User: The target is zebrafish WD repeat domain-containing protein 83 (wdr83): MAFPQPRPQAPQLPQHLWRTVDCQQGAVRAVRFNADGNYLLTCGSDKSLKLWSVSRGTLLKTYSGHGYEVLDADGSYDNSQLCSCSSDKTVILWDVASGQVTRKLRGHAGKVNCVQFNEEATVMLSGSIDGTVRCWDTRSRRMEPIQILDESQDGISSLKVSEHELLTGSVDGRVRRYDLRMGQLQVDYIGSPITCVCFSRDGQCTLSSSLDSTVRLLDKSTGEMLGEYSGHVNKGYKLDCCLTDKDTHVLSCSEDGHVYYWDLVEGSLTLKLPVGKAVVQSLSFHPTEPRLLTSMEGRVQVWGAEPEDAAENES
The starting nanobody is: QVQLVETGGGLVQPGGSLRLSCTASGFTFSTYWMNWVRQAPGKGLEWLSGISYSGGSTSYADSVKGRFTISRDNAKNTLYLQMNSLQPDDTAVYFCARSEIYGDSYLGYFDYWGQGTQVTVSS

In silico complex, binder last:
Amino acid sequence: MAFPQPRPQAPQLPQHLWRTVDCQQGAVRAVRFNADGNYLLTCGSDKSLKLWSVSRGTLLKTYSGHGYEVLDADGSYDNSQLCSCSSDKTVILWDVASGQVTRKLRGHAGKVNCVQFNEEATVMLSGSIDGTVRCWDTRSRRMEPIQILDESQDGISSLKVSEHELLTGSVDGRVRRYDLRMGQLQVDYIGSPITCVCFSRDGQCTLSSSLDSTVRLLDKSTGEMLGEYSGHVNKGYKLDCCLTDKDTHVLSCSEDGHVYYWDLVEGSLTLKLPVGKAVVQSLSFHPTEPRLLTSMEGRVQVWGAEPEDAAENES
Amino acid sequence: QVQLVETGGGLVQPGGSLRLSCTASGFTFSTYWMNWVRQAPGKGLEWLSGISYSGGSTSYADSVKGRFTISRDNAKNTLYLQMNSLQPDDTAVYFCARSEIYGDSYLGYFDYWGQGTQVTVSS
Repeated sequence: MAFPQPRPQAPQLPQHLWRTVDCQQGAVRAVRFNADGNYLLTCGSDKSLKLWSVSRGTLLKTYSGHGYEVLDADGSYDNSQLCSCSSDKTVILWDVASGQVTRKLRGHAGKVNCVQFNEEATVMLSGSIDGTVRCWDTRSRRMEPIQILDESQDGISSLKVSEHELLTGSVDGRVRRYDLRMGQLQVDYIGSPITCVCFSRDGQCTLSSSLDSTVRLLDKSTGEMLGEYSGHVNKGYKLDCCLTDKDTHVLSCSEDGHVYYWDLVEGSLTLKLPVGKAVVQSLSFHPTEPRLLTSMEGRVQVWGAEPEDAAENES
Repeated sequence: QVQLVETGGGLVQPGGSLRLSCTASGFTFSTYWMNWVRQAPGKGLEWLSGISYSGGSTSYADSVKGRFTISRDNAKNTLYLQMNSLQPDDTAVYFCARSEIYGDSYLGYFDYWGQGTQVTVSS
């Protein structure tokens, strides 16, 4: 077998500020790309959910119906529906075009930290500080969850769905991966409260952030730790982590006002992106392009891999 | 009105044990992390221990690890600190404090504090 002569291309990392959006929602608890990356969602401490155009930076619609802070949201693959969750203990399913609440789902005994559609948007999954994950049928008039997962010994902080798998992070220091078709559960013990989980883009690894200010990459099939990334500050907030669009770098929010980038393989710090002087609460990476969303206090910023024209073109 | 009231302080001999209680009112106790912090004479505030919503995660400062045990009873809205093998340098005012999520070294994470209870360790 001949050795290739690899010349790694310089990573395309979003480090150039393209847009700043003052959301006027109080603190923005979460920022999320929609499935195609053309829109973004902002979850406000003022109880509102807002939808924005990424390219124009303009507000498209406001969704009002939660009784307390909105903590997370997701858009369906076809852009017809949104789901959101809140400190009011509810999950809401929205019709995007009309702005109407389709369903307001109750049952969680505490604030709901995370919510996501499955790929086909036939199910919403929600995770709460009550220690349960609840599965809701989006097509049924039934207001009861179709399944409750209660394996966790304390609150759920984060969840992600990929194909037939559900990944959860818990305050009990464990990352859990459910095979929803086979009914199997795998548990990885991290040992510190989990704040965020995600899958790698190739589906072979899981990434978790925890309150010991450490992000960890694990082999999904074996549970072996493949990487450990530190130097940021994550001690008192539910901060986001993620992988880049091509699985080249690991990112984390930080309480010191930066987003940290580490090389996935070498584990070395590549970039310490200055976002501001407050806690960077949330981030979201574009599905296919080197583009990043950050939230800090009431502001959302869009970052790209190349400098934007100095002349402002937004209205 | 949020209130946190510590009890159980007092005078104890070196090597002795003491159990502190913190009774919470005015908020939904089970939806917050709870913490113990102390202030020794002439020193700043020192975080000691924290406990998650239902107790699934606990953490301790190195200075008290192995000697102190944090626990909570959400049915009684009460936080506890069991203190064993007490030494004179454990003499301090002990506070309970509430937080949205655990933070160890940044006292700004704690939005409400109790009045404190005095613990004195001397022969």

Reply: All structures and outcomes here are model predictions rather than experimental measurements.

User: Numbering each chain sequentially, what does S52->A + G56->E do to the binder? S52 and the G56 backbone both hydrogen-bond to target D154.

Reply: The mutant comes out behind the starting design in the prediction. It has no reliable placement on the target. Alanine removes a hydroxyl, and glutamate puts negative charge near an aspartate, so either edit could be responsible.

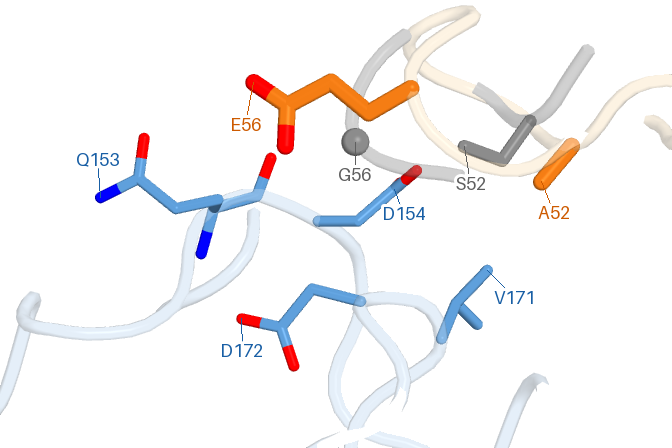
S52->A + G56->E, with old side chains gray, new ones orange, and target Q153, D154, V171 and D172 blue. Dashes in these pictures mark polar contacts in a single prediction; the description keeps to bonds found in a majority of the models.

User: What about E100->D + I101->W + Y106->H? The old residues form a salt bridge with target K111, touch target G236 and rest against target K235, respectively.

Reply: The predicted effect is neutral, so the starting design stays. D100 keeps the bridge and W101 reaches target S157, Y237 and K238, but H106 has no stable partner and binder Y102 loses its backbone bond to target G236. Gains and losses may cancel.

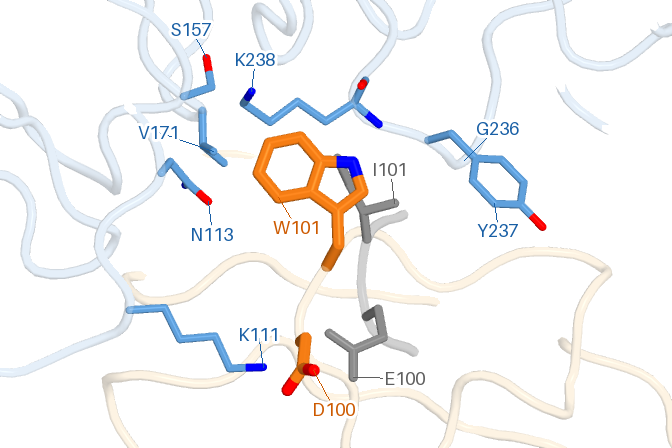
E100->D + I101->W beside target K111, S157, Y237 and K238.

User: And T31->E + I101->F + Y106->H? These positions touch target I129, G236 and K235, respectively.

Reply: This comes out ahead in the prediction and becomes the current lead. All three contacts persist, while E31 adds a salt bridge to target K89 and F101 reaches target Y237. Charge pairing and aromatic packing may together outweigh binder Y102 again losing its backbone bond.

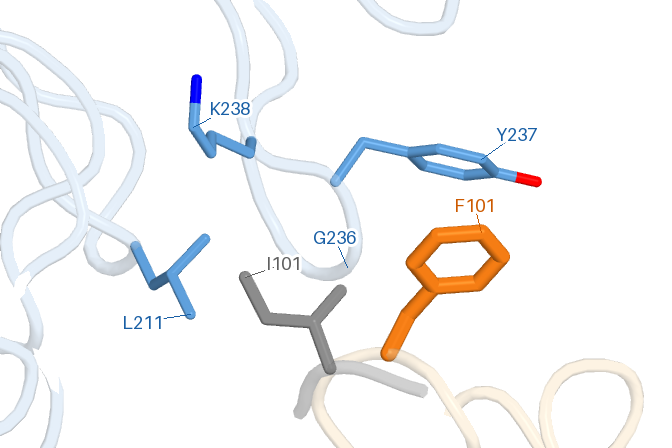
I101->F beside target L211, G236, Y237 and K238.

User: What follows from E31->T + H106->Y? E31 meets target K89 and I129, and H106 lies against target K235.

Reply: The predicted effect is strongly negative, and the current lead stands. No dependable binding arrangement emerges. This mutant is the starting design with only I101->F, so that edit alone does not reproduce the earlier gain.

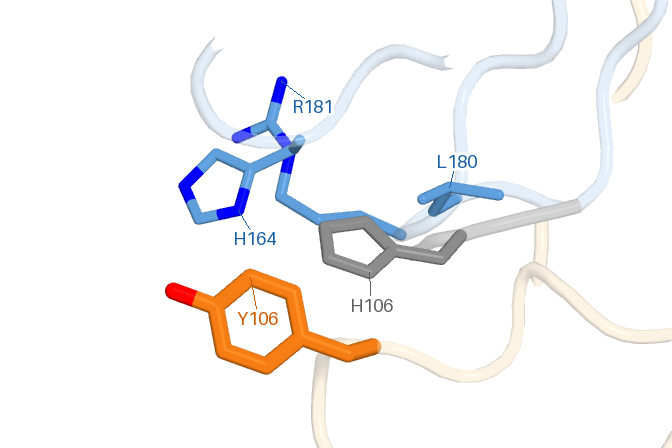
H106->Y near target H164, L180 and R181, with the old binder overlaid on the new pose.

User: How does E31->T + Y53->T + F101->I fare? Besides E31's contacts, Y53 touches target I129, D154 and V171, and F101 touches target G236 and Y237.

Reply: It falls far behind in the prediction and is dropped. Its position on the target is uncertain. Removing a salt bridge and two rings at once may leave too little to hold it.

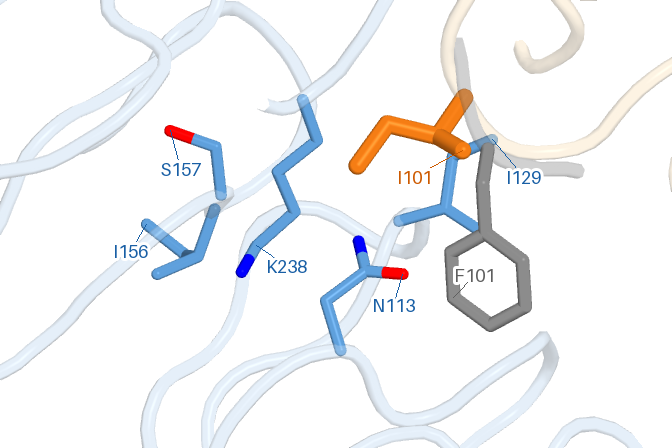
F101->I near target N113, I129, S157 and K238, with the old binder overlaid on the new pose.

User: What about T28->I + G56->T? T28 has no stable contact, and G56 bonds to target D154 through its backbone.

Reply: The predicted effect is positive, making this the current lead. T56 keeps the backbone bond, adds another hydrogen bond to target D154, and nestles against target Q153 and D172. I28 only grazes target K89. Binder S54 and G55 lose hydrogen bonds, while S57 gains one to the backbone of target V171. Threonine's hydroxyl and methyl plausibly suit this loop, though neither edit is isolated.

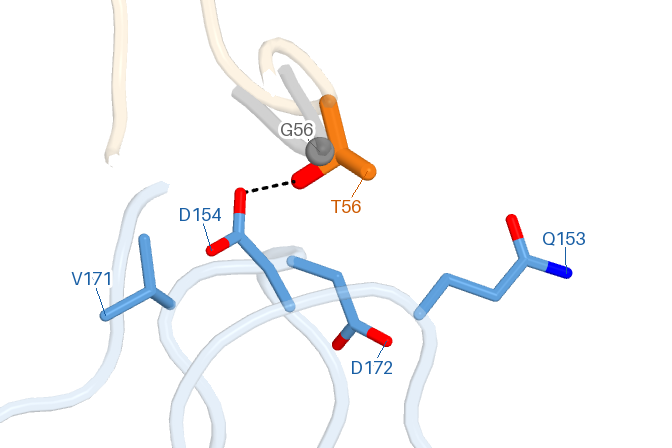
G56->T beside target Q153, D154, V171 and D172.

User: And S57->Y + D104->E? S57 bonds to target V171's backbone and touches target P193, while D104 brushes target K235.

Reply: The prediction is level, so neither edit is kept. Y57 retains only the P193 contact, and E104 has no steady partner. Binder S54 regains hydrogen bonds to target Q153 and D154, perhaps offsetting the losses.

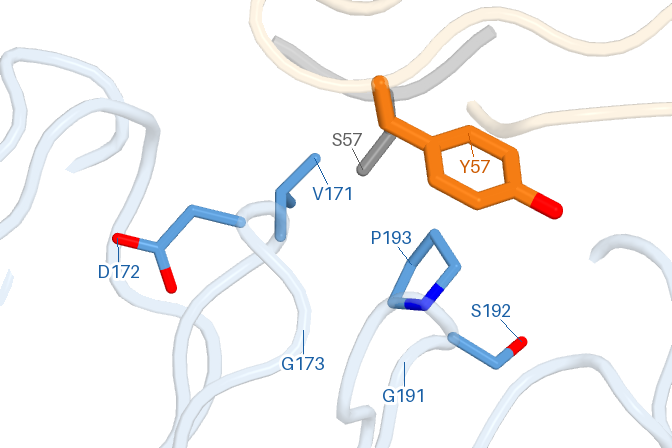
S57->Y beside target V171, D172 and P193.

User: What does S105->L do? The serine makes only light contact with target K235.

Reply: It comes out behind in the prediction and is set aside. Leucine packs against that lysine, and binder H106 gains contacts with target G236 and Y237. However, binder F101 loses target L211 and K238, and Y102 loses target P193, suggesting a costly rearrangement of CDR3, the third binding loop.

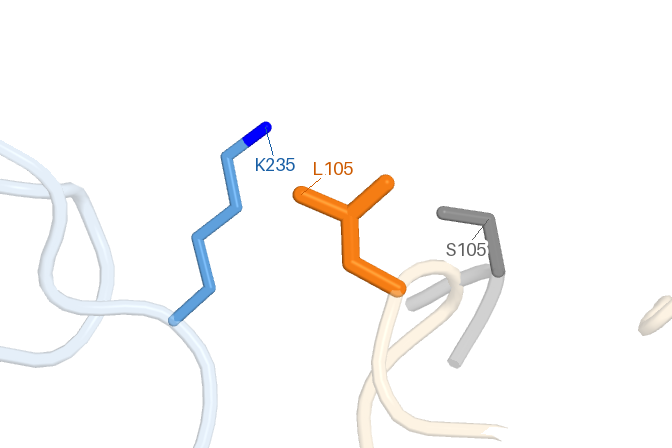
S105->L near target K235, with the old binder overlaid on the new pose.

User: How about I28->T + T56->G + F101->Y? On the target, I28 grazes K89, T56 meets Q153, D154 and D172, and F101 meets L211, G236, Y237 and K238.

Reply: The predicted effect is slightly negative, leaving the current lead in place. T28 has no lasting contact, G56 keeps only its backbone bond, and Y101 touches only target Y237. Restored hydrogen bonds from binder S54 and G55 may cushion the lost packing.

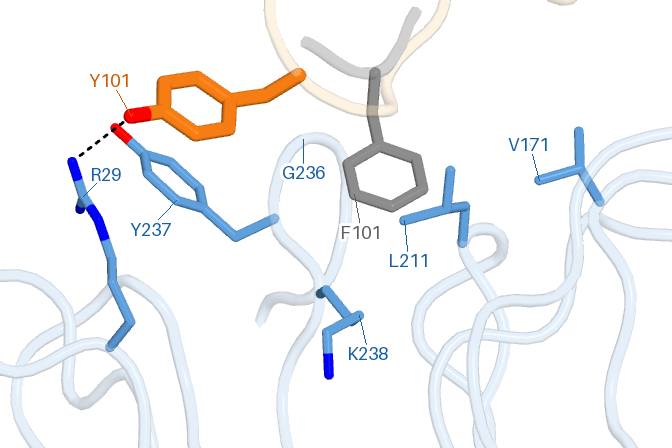
F101->Y beside target L211, G236, Y237 and K238.

User: What happens with E31->T + Y53->S + S54->G + S57->Y? On the target, E31 contacts K89, K111 and I129, Y53 contacts I129 and V171, S54 contacts D154, and S57 contacts V171 and P193.

Reply: The mutant comes out ahead in the prediction and is now the current lead. The binder shifts, setting T31 against target A109, G110 and D130. S53 and the G54 and G55 backbones hydrogen-bond to target D154, while Y57 rests on target P193. Smaller residues may let CDR2 close around the aspartate, and in this pose the salt bridge to target K89 is dispensable.

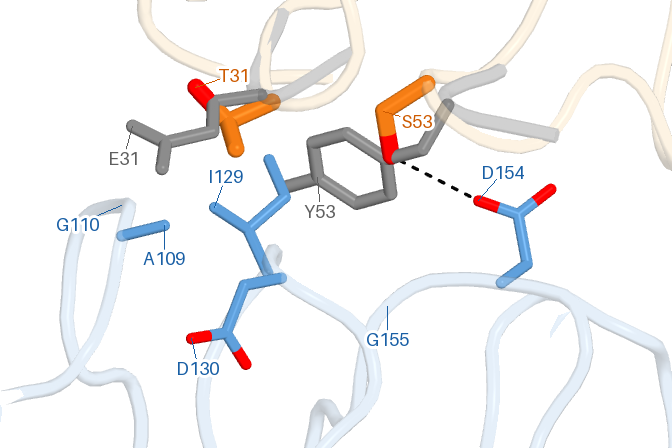
E31->T + Y53->S near target A109, I129, D130 and D154, with the old binder overlaid on the new pose.

User: And S52->Y + E100->A? S52 hydrogen-bonds to target D154, and E100's backbone to target K111.

Reply: A large negative effect is predicted, so both edits are discarded. The model finds no convincing placement. Tyrosine may crowd the turn around target D154, although losing the glutamate could also matter.

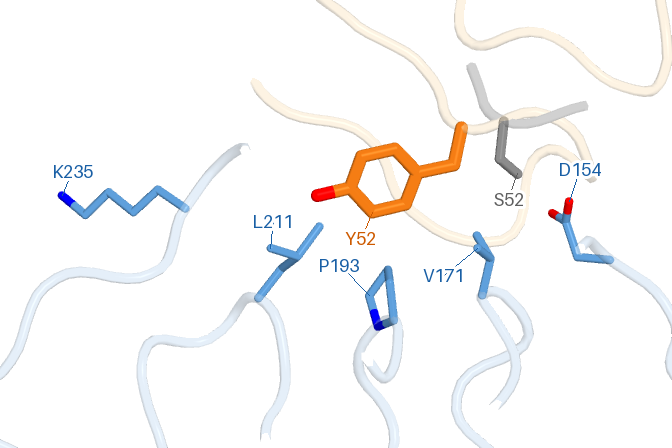
S52->Y with target D154, V171, P193 and L211.

User: What about I28->T + T56->S + F101->I? On the target, I28 touches A109, T56 holds Q153, D154 and D172, and F101 skims K111.

Reply: The prediction puts it behind the current lead, which stays. S56 keeps the hydrogen bonds but loses target Q153, T28 and I101 make only glancing contacts, and binder Y102 leaves target L211. Reduced packing is a plausible cause.

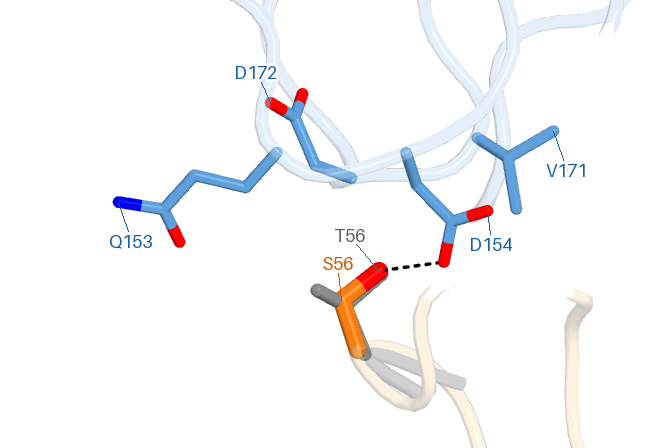
T56->S beside target Q153, D154, V171 and D172.

User: How does Y102->E + G103->W + L107->Y do? Y102 lies against target L211, Y237 and K238, G103 grazes target G236, and L107 has no stable contact.

Reply: It comes out slightly ahead in the prediction and becomes the current lead. W103 takes over Y102's partners and adds target S157, V171 and T195. E102 hydrogen-bonds to target N113 and touches target I129, while Y107 meets target G236 and Y237 and bonds to target E255. The gain may be small because tryptophan partly replaces existing packing.

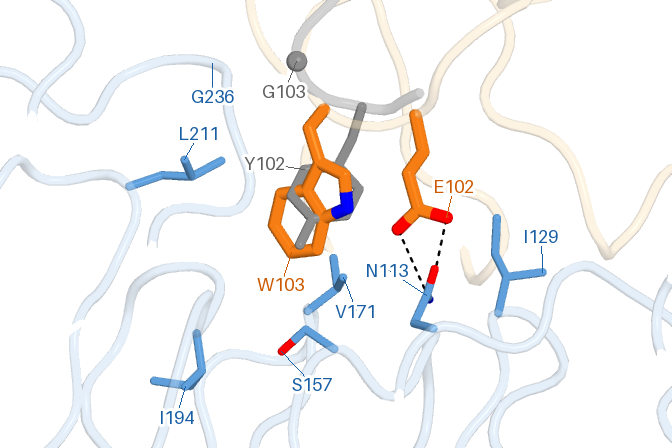
Y102->E + G103->W beside target N113, I129, S157, V171 and L211.

User: What does W103->Y do? The tryptophan spans target S157, V171, T195, L211, Y237 and K238.

Reply: The prediction is essentially unchanged, and W103 stays. Tyrosine keeps target T195, L211 and K238 and hydrogen-bonds to the backbone of target I194, which may compensate for its smaller ring.

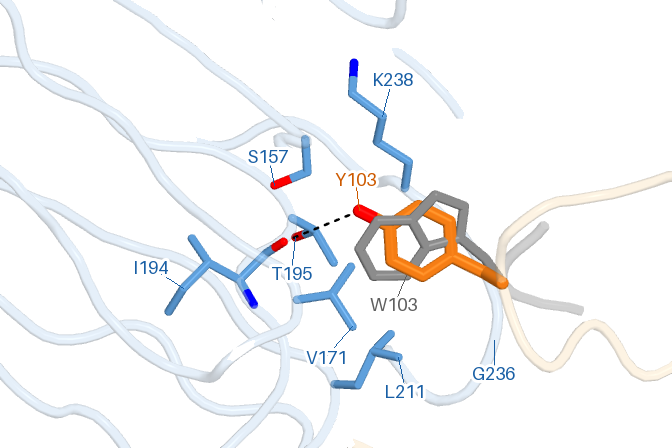
W103->Y beside target I194, T195, L211 and K238.

User: And D104->E + H106->Y? D104 shares a backbone bond with target G236 and touches target Y237, while H106 brushes target K235.

Reply: The predicted effect is neutral, so the current lead holds. Neither new residue has a steady partner, and binder Y107 trades its hydrogen bond with target E255 for one with target Y237. The lost contacts seem replaceable.

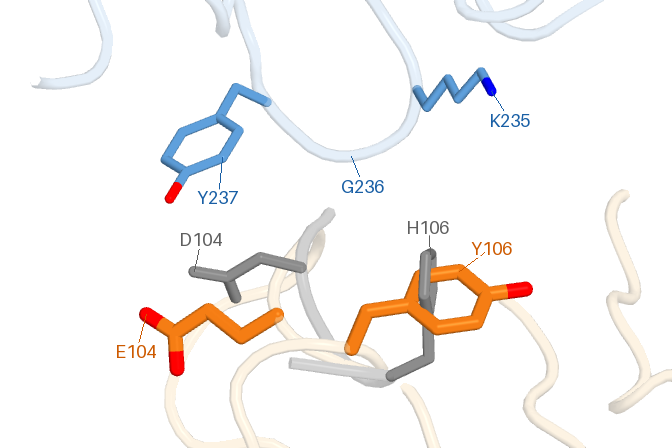
D104->E + H106->Y beside target K235, G236 and Y237.

User: What about S105->L in this background, where the serine has no stable target contact?

Reply: It comes out even in the prediction and is not adopted. Leucine finds no partner either. Binder E100 and D104 lose backbone bonds, while E102 gains contact with target K111. The earlier penalty apparently depends on the surrounding loop or pose.

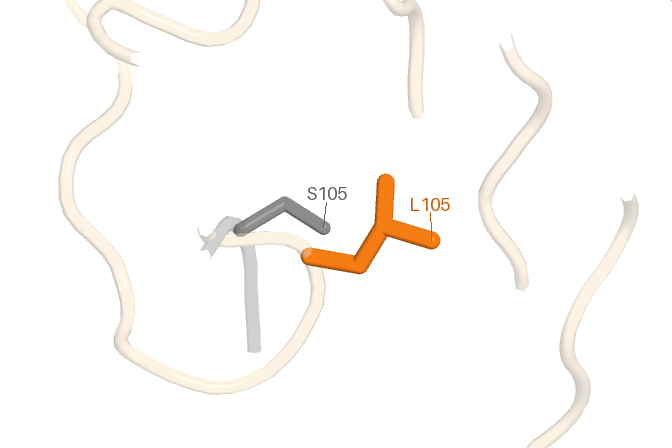
S105->L, with no target residue close enough to draw.

User: Which design is best overall?

Reply: The mutant that introduces Y102->E + G103->W + L107->Y, which comes out far ahead of the start and has a confidently predicted interface: QVQLVETGGGLVQPGGSLRLSCTASGFIFSTYWMNWVRQAPGKGLEWLSGISSGGTYTSYADSVKGRFTISRDNAKNTLYLQMNSLQPDDTAVYFCARSEFEWDSHYGYFDYWGQGTQVTVSS

It also carries T28->I + Y53->S + S54->G + G56->T + S57->Y + I101->F + Y106->H.

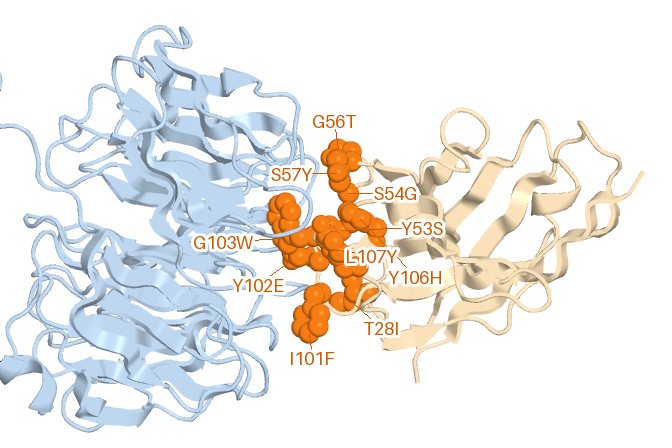
The whole final complex, with the target pale blue, the binder pale orange and side chains that differ from the start as orange spheres.

User: What does this target want from a binder?

Reply: The predictions favor a compact CDR2 surrounding target D154 with hydrogen bonds, using serines at 52 and 53, glycines at 54 and 55, and threonine at 56. They also favor an aromatic against target L211 and K238, with tryptophan or tyrosine serving at 103. Supporting contacts come from binder I28 and T31 near target A109, W33 on target V171, Y57 on target P193, E102 at target N113 and Y107 on target Y237. Most of these residues arrive in groups, so individual credit is uncertain.

Binder positions 104 to 106 tolerate the edits tried in the best design. The predictions argue against trimming 28 and 56 while replacing F101, and against replacing S52, though that warning also rests on combined edits.